# A nanobody on the surface of an archaeal Lrp/AsnC regulator

The surface covered by this nanobody combined a helix, bearing a tryptophan and several acidic side chains, with neighbouring loops. It belonged to an archaeal transcriptional regulator of the Lrp/AsnC family. All structures and binding outcomes described here came from a model, and none was measured.

Target sequence: MASLETQGTEQAFNKYYKDKIVTAIVGIETDVNRVEAVARSVVGHSYVEDTFIVTGDFDIILKVRFPEFWTLQEFLVDELSKVPGVRSIKTMMVLTTMKDQGKIMME

Starting nanobody sequence: QVQLQESGGGSVQAGGSLKLSCAASGRSISRLRLGWFRQAPGQDREFVATISYLGSTKYADSVKGRFTISRDNAKNTGYLQMNSLKPEDTAVYYCAAGPPGAGSRASFYDYWGQGTQVTVSS

Predicted starting complex, target first:
Amino acid sequence: MASLETQGTEQAFNKYYKDKIVTAIVGIETDVNRVEAVARSVVGHSYVEDTFIVTGDFDIILKVRFPEFWTLQEFLVDELSKVPGVRSIKTMMVLTTMKDQGKIMME
Amino acid sequence: QVQLQESGGGSVQAGGSLKLSCAASGRSISRLRLGWFRQAPGQDREFVATISYLGSTKYADSVKGRFTISRDNAKNTGYLQMNSLKPEDTAVYYCAAGPPGAGSRASFYDYWGQGTQVTVSS
Repeated sequence: MASLETQGTEQAFNKYYKDKIVTAIVGIETDVNRVEAVARSVVGHSYVEDTFIVTGDFDIILKVRFPEFWTLQEFLVDELSKVPGVRSIKTMMVLTTMKDQGKIMME
Repeated sequence: QVQLQESGGGSVQAGGSLKLSCAASGRSISRLRLGWFRQAPGQDREFVATISYLGSTKYADSVKGRFTISRDNAKNTGYLQMNSLKPEDTAVYYCAAGPPGAGSRASFYDYWGQGTQVTVSS
């Protein structure tokens, strides 16, 4: 399961994330010679916490934390999707963070 | 580093209109999100409207269709056009600026004006 689908699923996530910081893992496929250029275009964004160039089915993995779900959607639609060389974006919404930056988060 | 100053507040009868301005100085707001918040006496500060640096807008349900947020980056100024005003809109209105993803929560906005009073009489 690579992404969340349907209006009903989105409504459920909107309700779940109403008053919470929204964490997501974003996988990006790029054109072959555009990987570094795409990564550079996103590393400066305030709520993109980590950017990795990886091997495998994606070329770039982001960890992002946005104040609200709709601001994440705005970033994906208005900014990321329009970066030259982006072929596809898969977003995995984080339901629970167990450990982050070496810190266990189960409180 | 960014100073914000609101203007255009005042008193108006219900059904009337006002246009608020938010003049920024110090640095350009062209890469910042602008927001308007309001606070009535005895109440928490409430989100009103926000506009991204790319022009995308979002409004509180209570003002949709009546208020329009806009910006003029050449003048380093944001605006809030308020139409069909109701007594419930009476509040001090604050302009705020923050990072692109700040959204509707006040705590994510870094810069704030001192506020301008809007009073709507019935």

Numbering runs sequentially along each chain, without an antibody scheme. On the target helix, Trp70 lay against binder Arg33 of CDR1 and Thr50 and Lys58 of CDR2. Target Glu74 formed a salt bridge with binder Arg33 and a hydrogen bond with binder Ser56. CDR3 covered the target loops around Tyr47, Pro67 and Glu68. Each mutant was compared with the parent sequence, meaning the best design up to that point.

## 1. Y53T+A102E+R105Q

Y53T+A102E+R105Q was predicted to impair binding. In the parent, CDR3 Arg105 hydrogen-bonded to the backbone of target Asp19 and Pro67, while binder Tyr53 and Ala102 were peripheral. The mutant could not be placed reliably. Removing a positive charge and adding a negative one near target Glu68 may have hurt, but the changes were not separated.

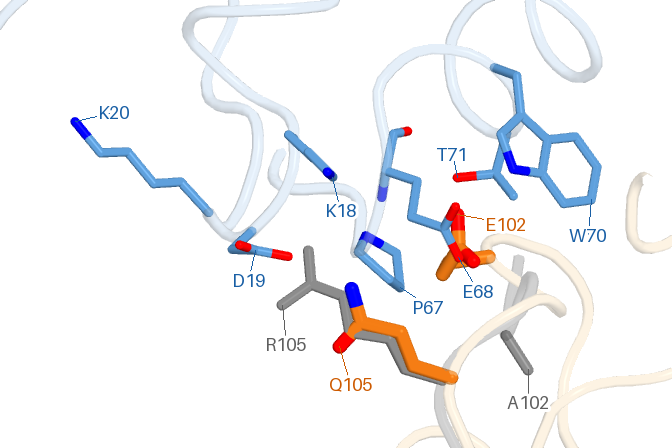
R105Q and A102E overlaid on the parent pose, with old side chains gray, new ones orange, and target residues, including Asp19 and Glu68, blue. These views use one predicted model apiece and draw its polar contacts as dashes; some don't hold up in repeat predictions, and the text doesn't count them.

## 2. K58Y+P99E+A102P+S104L

With K58Y+P99E+A102P+S104L, computed binding went down. Binder Lys58 had rested on target Trp70, and binder Pro99 on target Ser46 and Tyr47. CDR3 Ser104 had hydrogen-bonded to target Glu68 through its backbone and its hydroxyl, a group leucine lacks. No dependable pose emerged to show which change mattered.

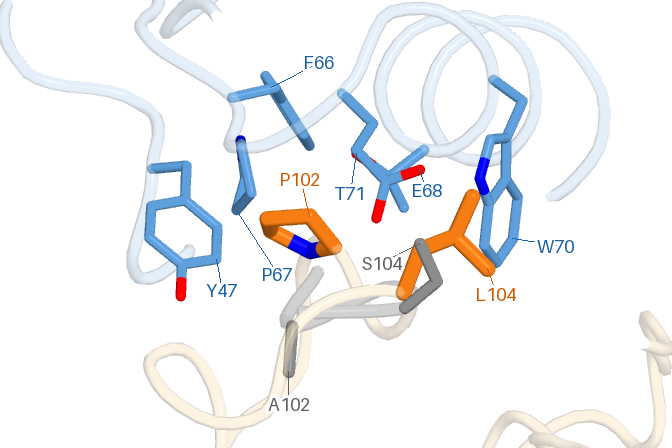
A102P and S104L overlaid on the parent pose, near target Pro67 and Glu68.

## 3. G103V+S104T+R105I+F108L

The CDR3 changes G103V+S104T+R105I+F108L weakened the modelled interaction. They replaced Phe108, which sat against target Ile21 and Pro67, along with the hydrogen-bonding Ser104 and Arg105. Three consecutive β-branched residues may have strained the loop, although the mutant's geometry remained uncertain.

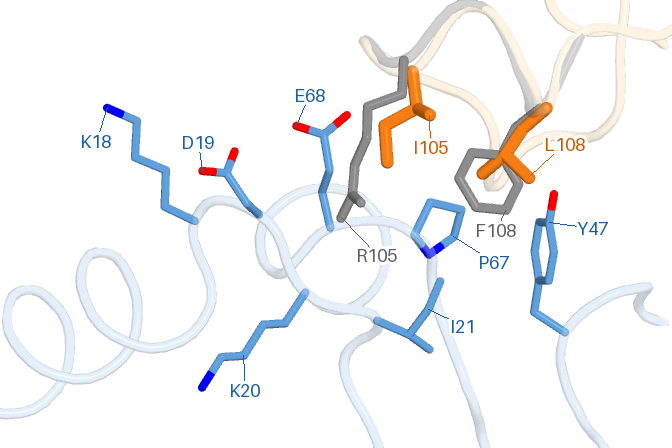
R105I and F108L overlaid on the parent pose, near target Asp19, Ile21 and Pro67.

## 4. S52N

S52N in CDR2 was predicted to be neutral. Serine had only grazed target Glu74, whereas the longer asparagine lay against it and formed a hydrogen bond. Binder Ser56 lost its own bond to Glu74, suggesting an exchange of partners with little net gain. The change was not kept.

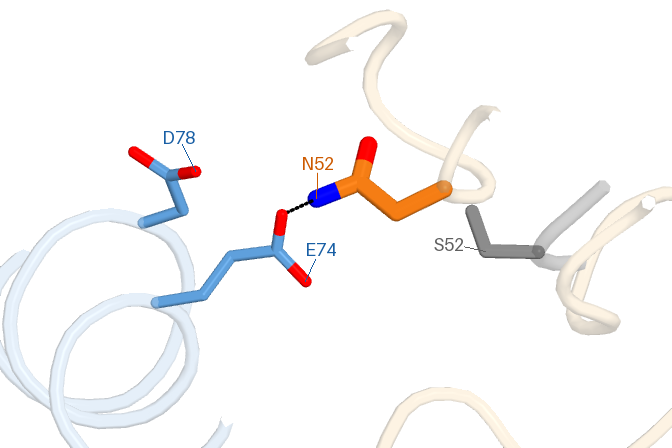
S52N beside target Glu74 and Asp78.

## 5. Y53A+K58F+F108Y

The Y53A+K58F+F108Y mutant was less likely to bind, by the model. In the parent, Tyr53 brushed target Glu79, Lys58 met target Trp70, and Phe108 met target Ile21 and Pro67. Aromatic rings often suit such nonpolar partners, but without a trustworthy pose the contacts could not explain the decline.

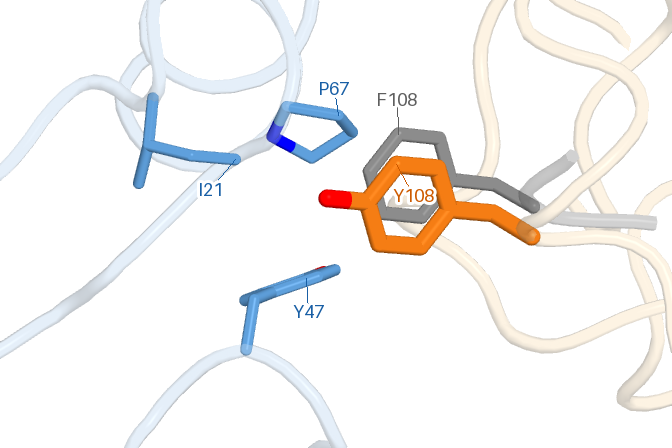
F108Y beside target Ile21, Tyr47 and Pro67.

## 6. G101I+S104R+R105E

G101I+S104R+R105E was predicted to be deleterious. It enlarged a CDR3 glycine near target Tyr47, removed the hydroxyl that bonded to target Glu68, and reversed the charge at binder position 105. Glutamate cannot donate hydrogen bonds to backbone carbonyls as arginine does, though the new contacts could not be assigned.

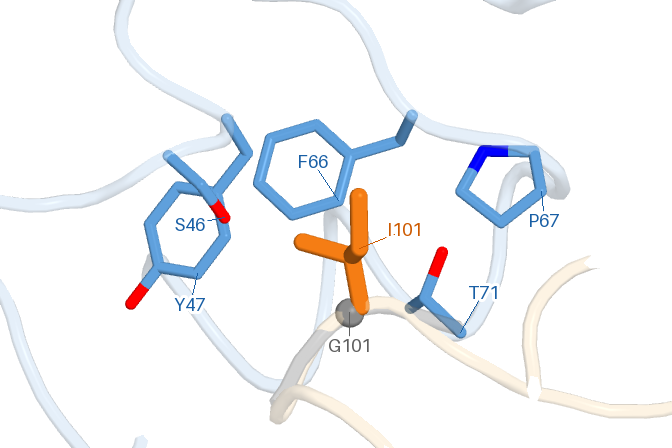
G101I among target Tyr47, Phe66, Pro67 and Thr71.

## 7. G101D+G103Y+R105T

After G101D+G103Y+R105T, the modelled interaction got weaker. Both CDR3 glycines had skimmed the target near Thr71, while Arg105 had reached the target backbone. The mutant had no well-defined placement. Glycine can matter through its small size and backbone freedom, so crowding or a reshaped loop was a possible cause.

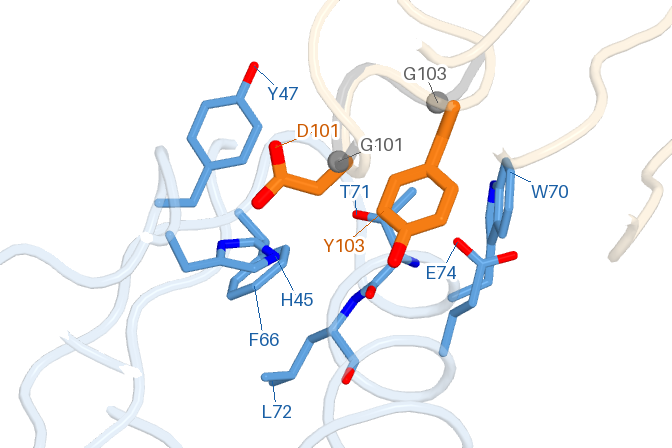
G101D and G103Y overlaid on the parent pose, near target Tyr47, Trp70 and Thr71.

## 8. L54K+A102W+S104H

L54K+A102W+S104H lowered computed binding. CDR2 Leu54 had lain against target Asp78 and Glu79, where lysine might have offered a complementary charge. Any such benefit may have been outweighed by two bulky rings in CDR3, one replacing the serine that held target Glu68. The model gave no reliable arrangement to confirm this.

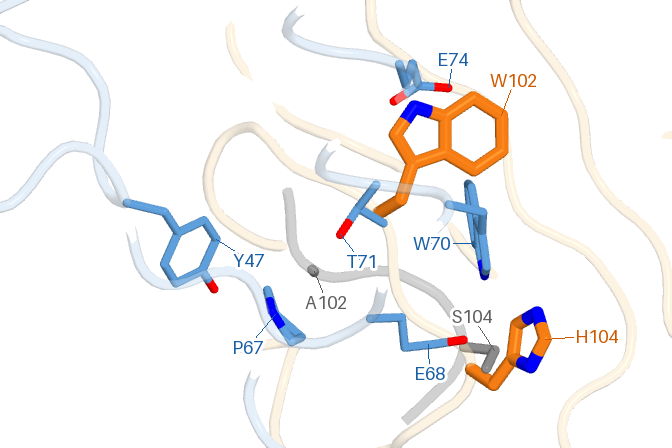
A102W and S104H overlaid on the parent pose, near target Glu68 and Trp70.

## 9. P100S

P100S in CDR3 was predicted to improve binding. Proline had made only glancing contact with target His45, Ser46, Glu74 and Glu79, whereas serine hydrogen-bonded to His45. A small hydroxyl probably suited these polar surroundings, and release of proline's backbone constraint may have helped. This mutant replaced the starting design as the parent sequence.

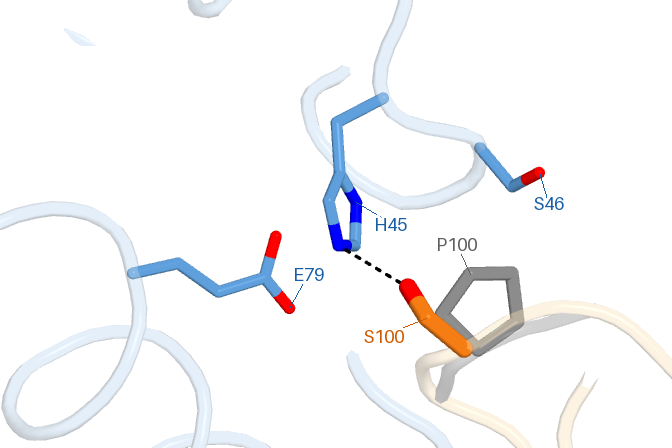
P100S beside target His45, Ser46 and Glu79.

## 10. S52N

On the new parent, S52N left computed binding about the same. Asparagine replaced serine's faint contact with hydrogen bonds to target Glu74 and Asp78, while binder Ser56 switched from Glu74 to Asp78. The richer network brought no clear predicted advantage, and the parent sequence was retained.

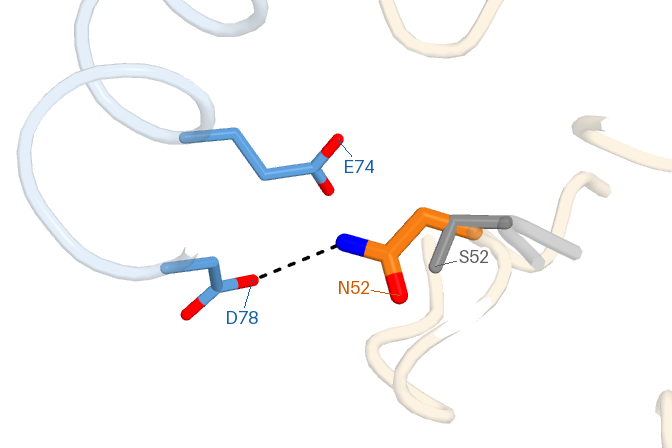
S52N with target Glu74 and Asp78.

## 11. S56V

The CDR2 change S56V made binding less likely, by the model. Serine's hydrogen bond to target Glu74 disappeared, and valine scarcely reached Glu74 or Asp78. This acidic stretch of helix appeared to prefer a hydroxyl to a hydrocarbon at binder position 56.

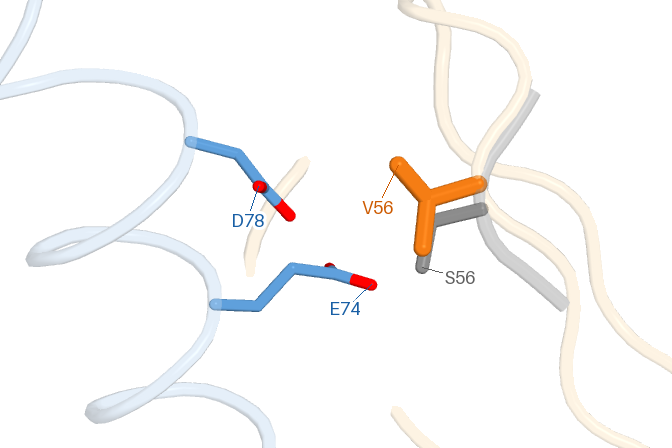
S56V facing target Glu74 and Asp78.

## 12. F108M

F108M in CDR3 was predicted to impair binding. The phenyl ring had rested on target Ile21 and Pro67, and the methionine mutant could not be positioned with confidence. Keeping the side chain hydrophobic was evidently insufficient, but the contacts did not reveal why.

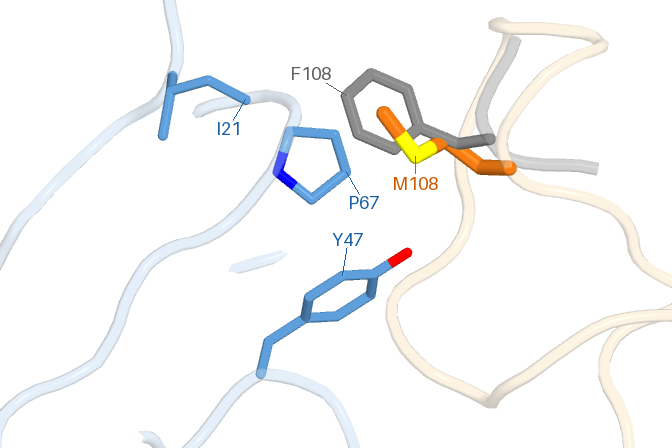
F108M near target Ile21, Tyr47 and Pro67.

## 13. T50A+S52N+S56T+K58H

With T50A+S52N+S56T+K58H, all in CDR2, the modelled interaction got stronger. Ala50 largely withdrew from target Trp70, while His58 kept lysine's close contact with that residue and added a hydrogen bond. Asn52 bonded to target Glu74 and Asp78, and Thr56 to Asp78 instead of Glu74. In CDR3, Gly101 lost a backbone hydrogen bond to target Thr71, and Arg105 lost its bond to target Asp19.

A better polar match to the helix probably outweighed those losses. Since S52N alone had been neutral, the gain seemed to need at least one other change. All four entered the parent sequence.

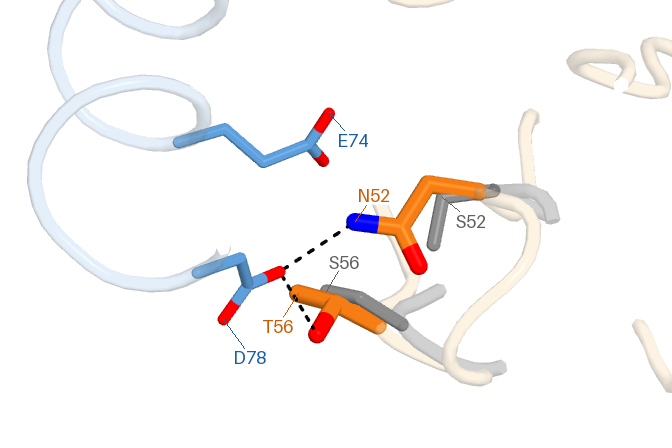
S56T and S52N beside target Glu74 and Asp78.

## 14. S104Y

S104Y sent computed binding sharply down. The CDR3 serine had held target Glu68 through backbone and side chain together, and the mutant had no credible pose. Tyrosine also carries a hydroxyl, but its ring probably placed that group too far out to preserve the arrangement.

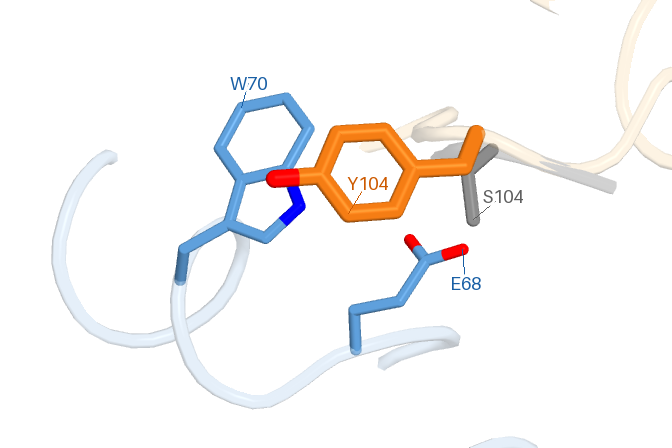
S104Y near target Glu68 and Trp70.

## 15. L54H+H58V+S100H+G103E

L54H+H58V+S100H+G103E was predicted to be strongly deleterious. In this parent, Leu54 touched target Asp78, His58 hydrogen-bonded to target Trp70, and Ser100 now bonded to target Glu79. Valine could not reproduce histidine's bond, and Glu103 may have been repelled by target Glu68. The binding mode was unresolved, and no single change could be blamed.

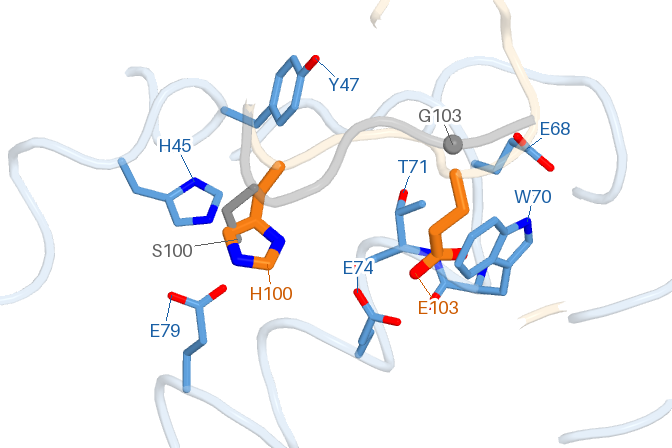
S100H and G103E overlaid on the parent pose, near target His45, Glu68 and Glu79.

## 16. A102W

A102W made the nanobody far less likely to bind, by the model. The CDR3 alanine had lightly touched target Tyr47, Pro67, Trp70 and Thr71. No firm placement was found for the mutant, but a site bordered so closely may have had no room for an indole.

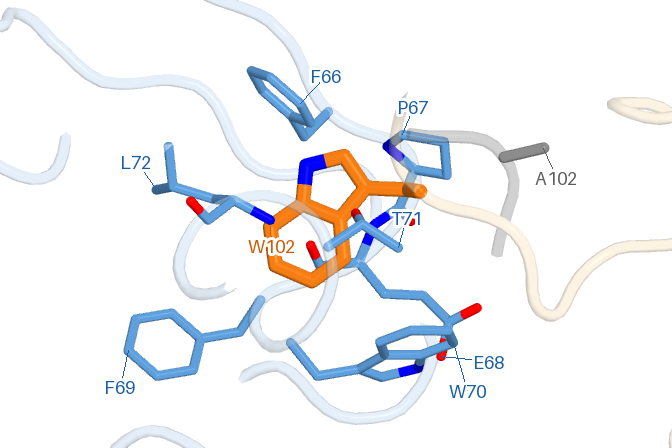
A102W overlaid on the parent pose, near target Pro67, Trp70 and Thr71.

## 17. H58Y

With H58Y in CDR2, the modelled interaction became much weaker. Histidine had both lain against target Trp70 and hydrogen-bonded to it, while tyrosine's contacts could not be established. Aromatic character alone seemed inadequate, perhaps because the larger ring put its polar group elsewhere.

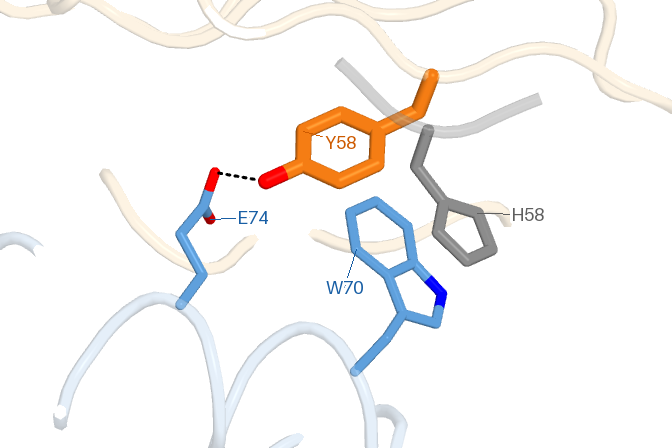
H58Y beside target Trp70 and Glu74.

## 18. L54V+R105G+F108D

With L54V+R105G+F108D, computed binding went up greatly. CDR2 Val54 kept leucine's contact with target Asp78. In CDR3, Gly105 gave up arginine's bond to the backbone of target Pro67 and merely brushed Glu68. Binder Asp108 still met target Pro67, but lost phenylalanine's contacts with Ile21 and Tyr47 and sat near the like charge of Glu68.

These contacts did not explain the gain. Glycine may have let the loop settle differently, but no change was tested alone. All three were carried into the parent sequence.

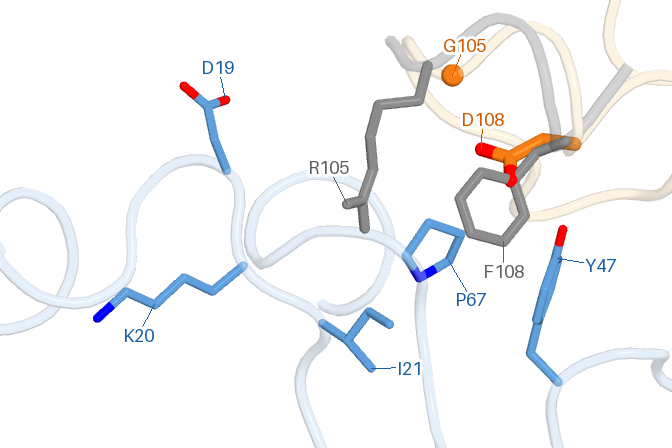
F108D and R105G near target Asp19, Ile21, Tyr47 and Pro67.

## 19. G101M

G101M in CDR3 was predicted to impair binding severely. Where glycine had made slight contact, methionine pressed against target Tyr47, Phe66, Glu74 and Phe75. Binder Tyr53 gained a hydrogen bond to target Glu79, but binder Ser100 lost its bond there, and binder Pro99 left target Ser46 and Tyr47. The added bulk probably displaced the adjoining loop, and the change was not kept.

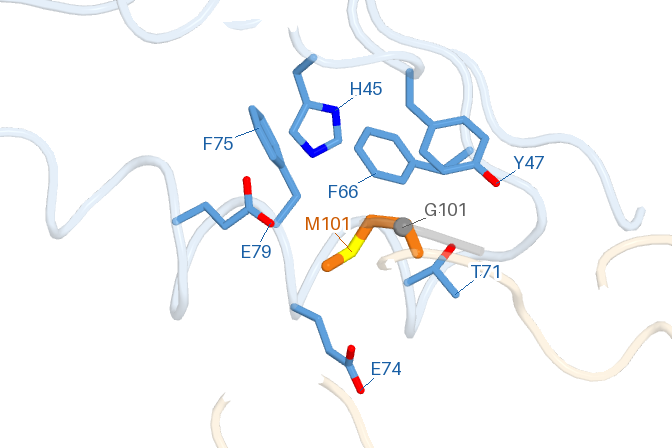
G101M among target Tyr47, Phe66, Glu74 and Phe75.

## What the predictions favored

The best design was mutant 18, carrying T50A+S52N+L54V+S56T+K58H+P100S+R105G+F108D. Its computed binding was far better than that of the starting nanobody, and its interface was predicted with moderate confidence.

Final nanobody sequence: QVQLQESGGGSVQAGGSLKLSCAASGRSISRLRLGWFRQAPGQDREFVAAINYVGTTHYADSVKGRFTISRDNAKNTGYLQMNSLKPEDTAVYYCAAGPSGAGSGASDYDYWGQGTQVTVSS

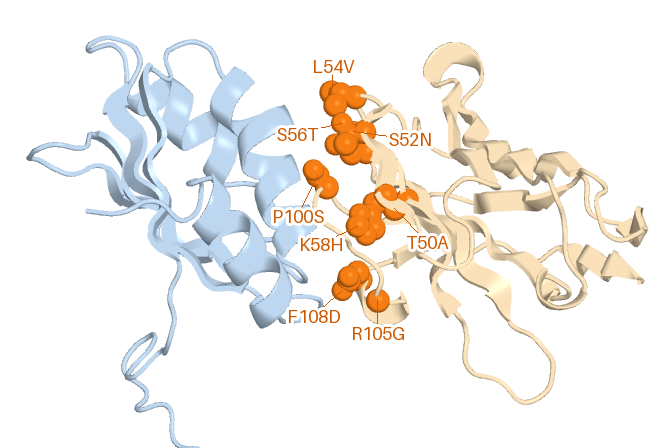
The final complex, with the target pale blue, the binder pale orange, and side chains that differ from the start as orange spheres.

Along the target helix, the predictions favored compact hydrogen-bonding side chains: binder Asn52 and a hydroxyl at position 56 facing target Glu74 and Asp78, and binder Ser100 facing target Glu79. Target Trp70 was met by binder His58 and Arg33, the latter also pairing with target Glu74, although it was never varied. Binder Tyr53 and Val54 lay against target Glu79 and Asp78, respectively.

Over the target loops, the model favored a CDR3 with Pro99 against target Ser46 and Tyr47, small residues at binder positions 101 to 103, and Ser104 bonded to target Glu68. Binder Val54, Gly105 and Asp108 were supported only as a set. The predictions argued against bulk at binder positions 101, 102 and 104, valine at 56, tyrosine at 58 and methionine at 108, and they did not reward new contacts merely for being there.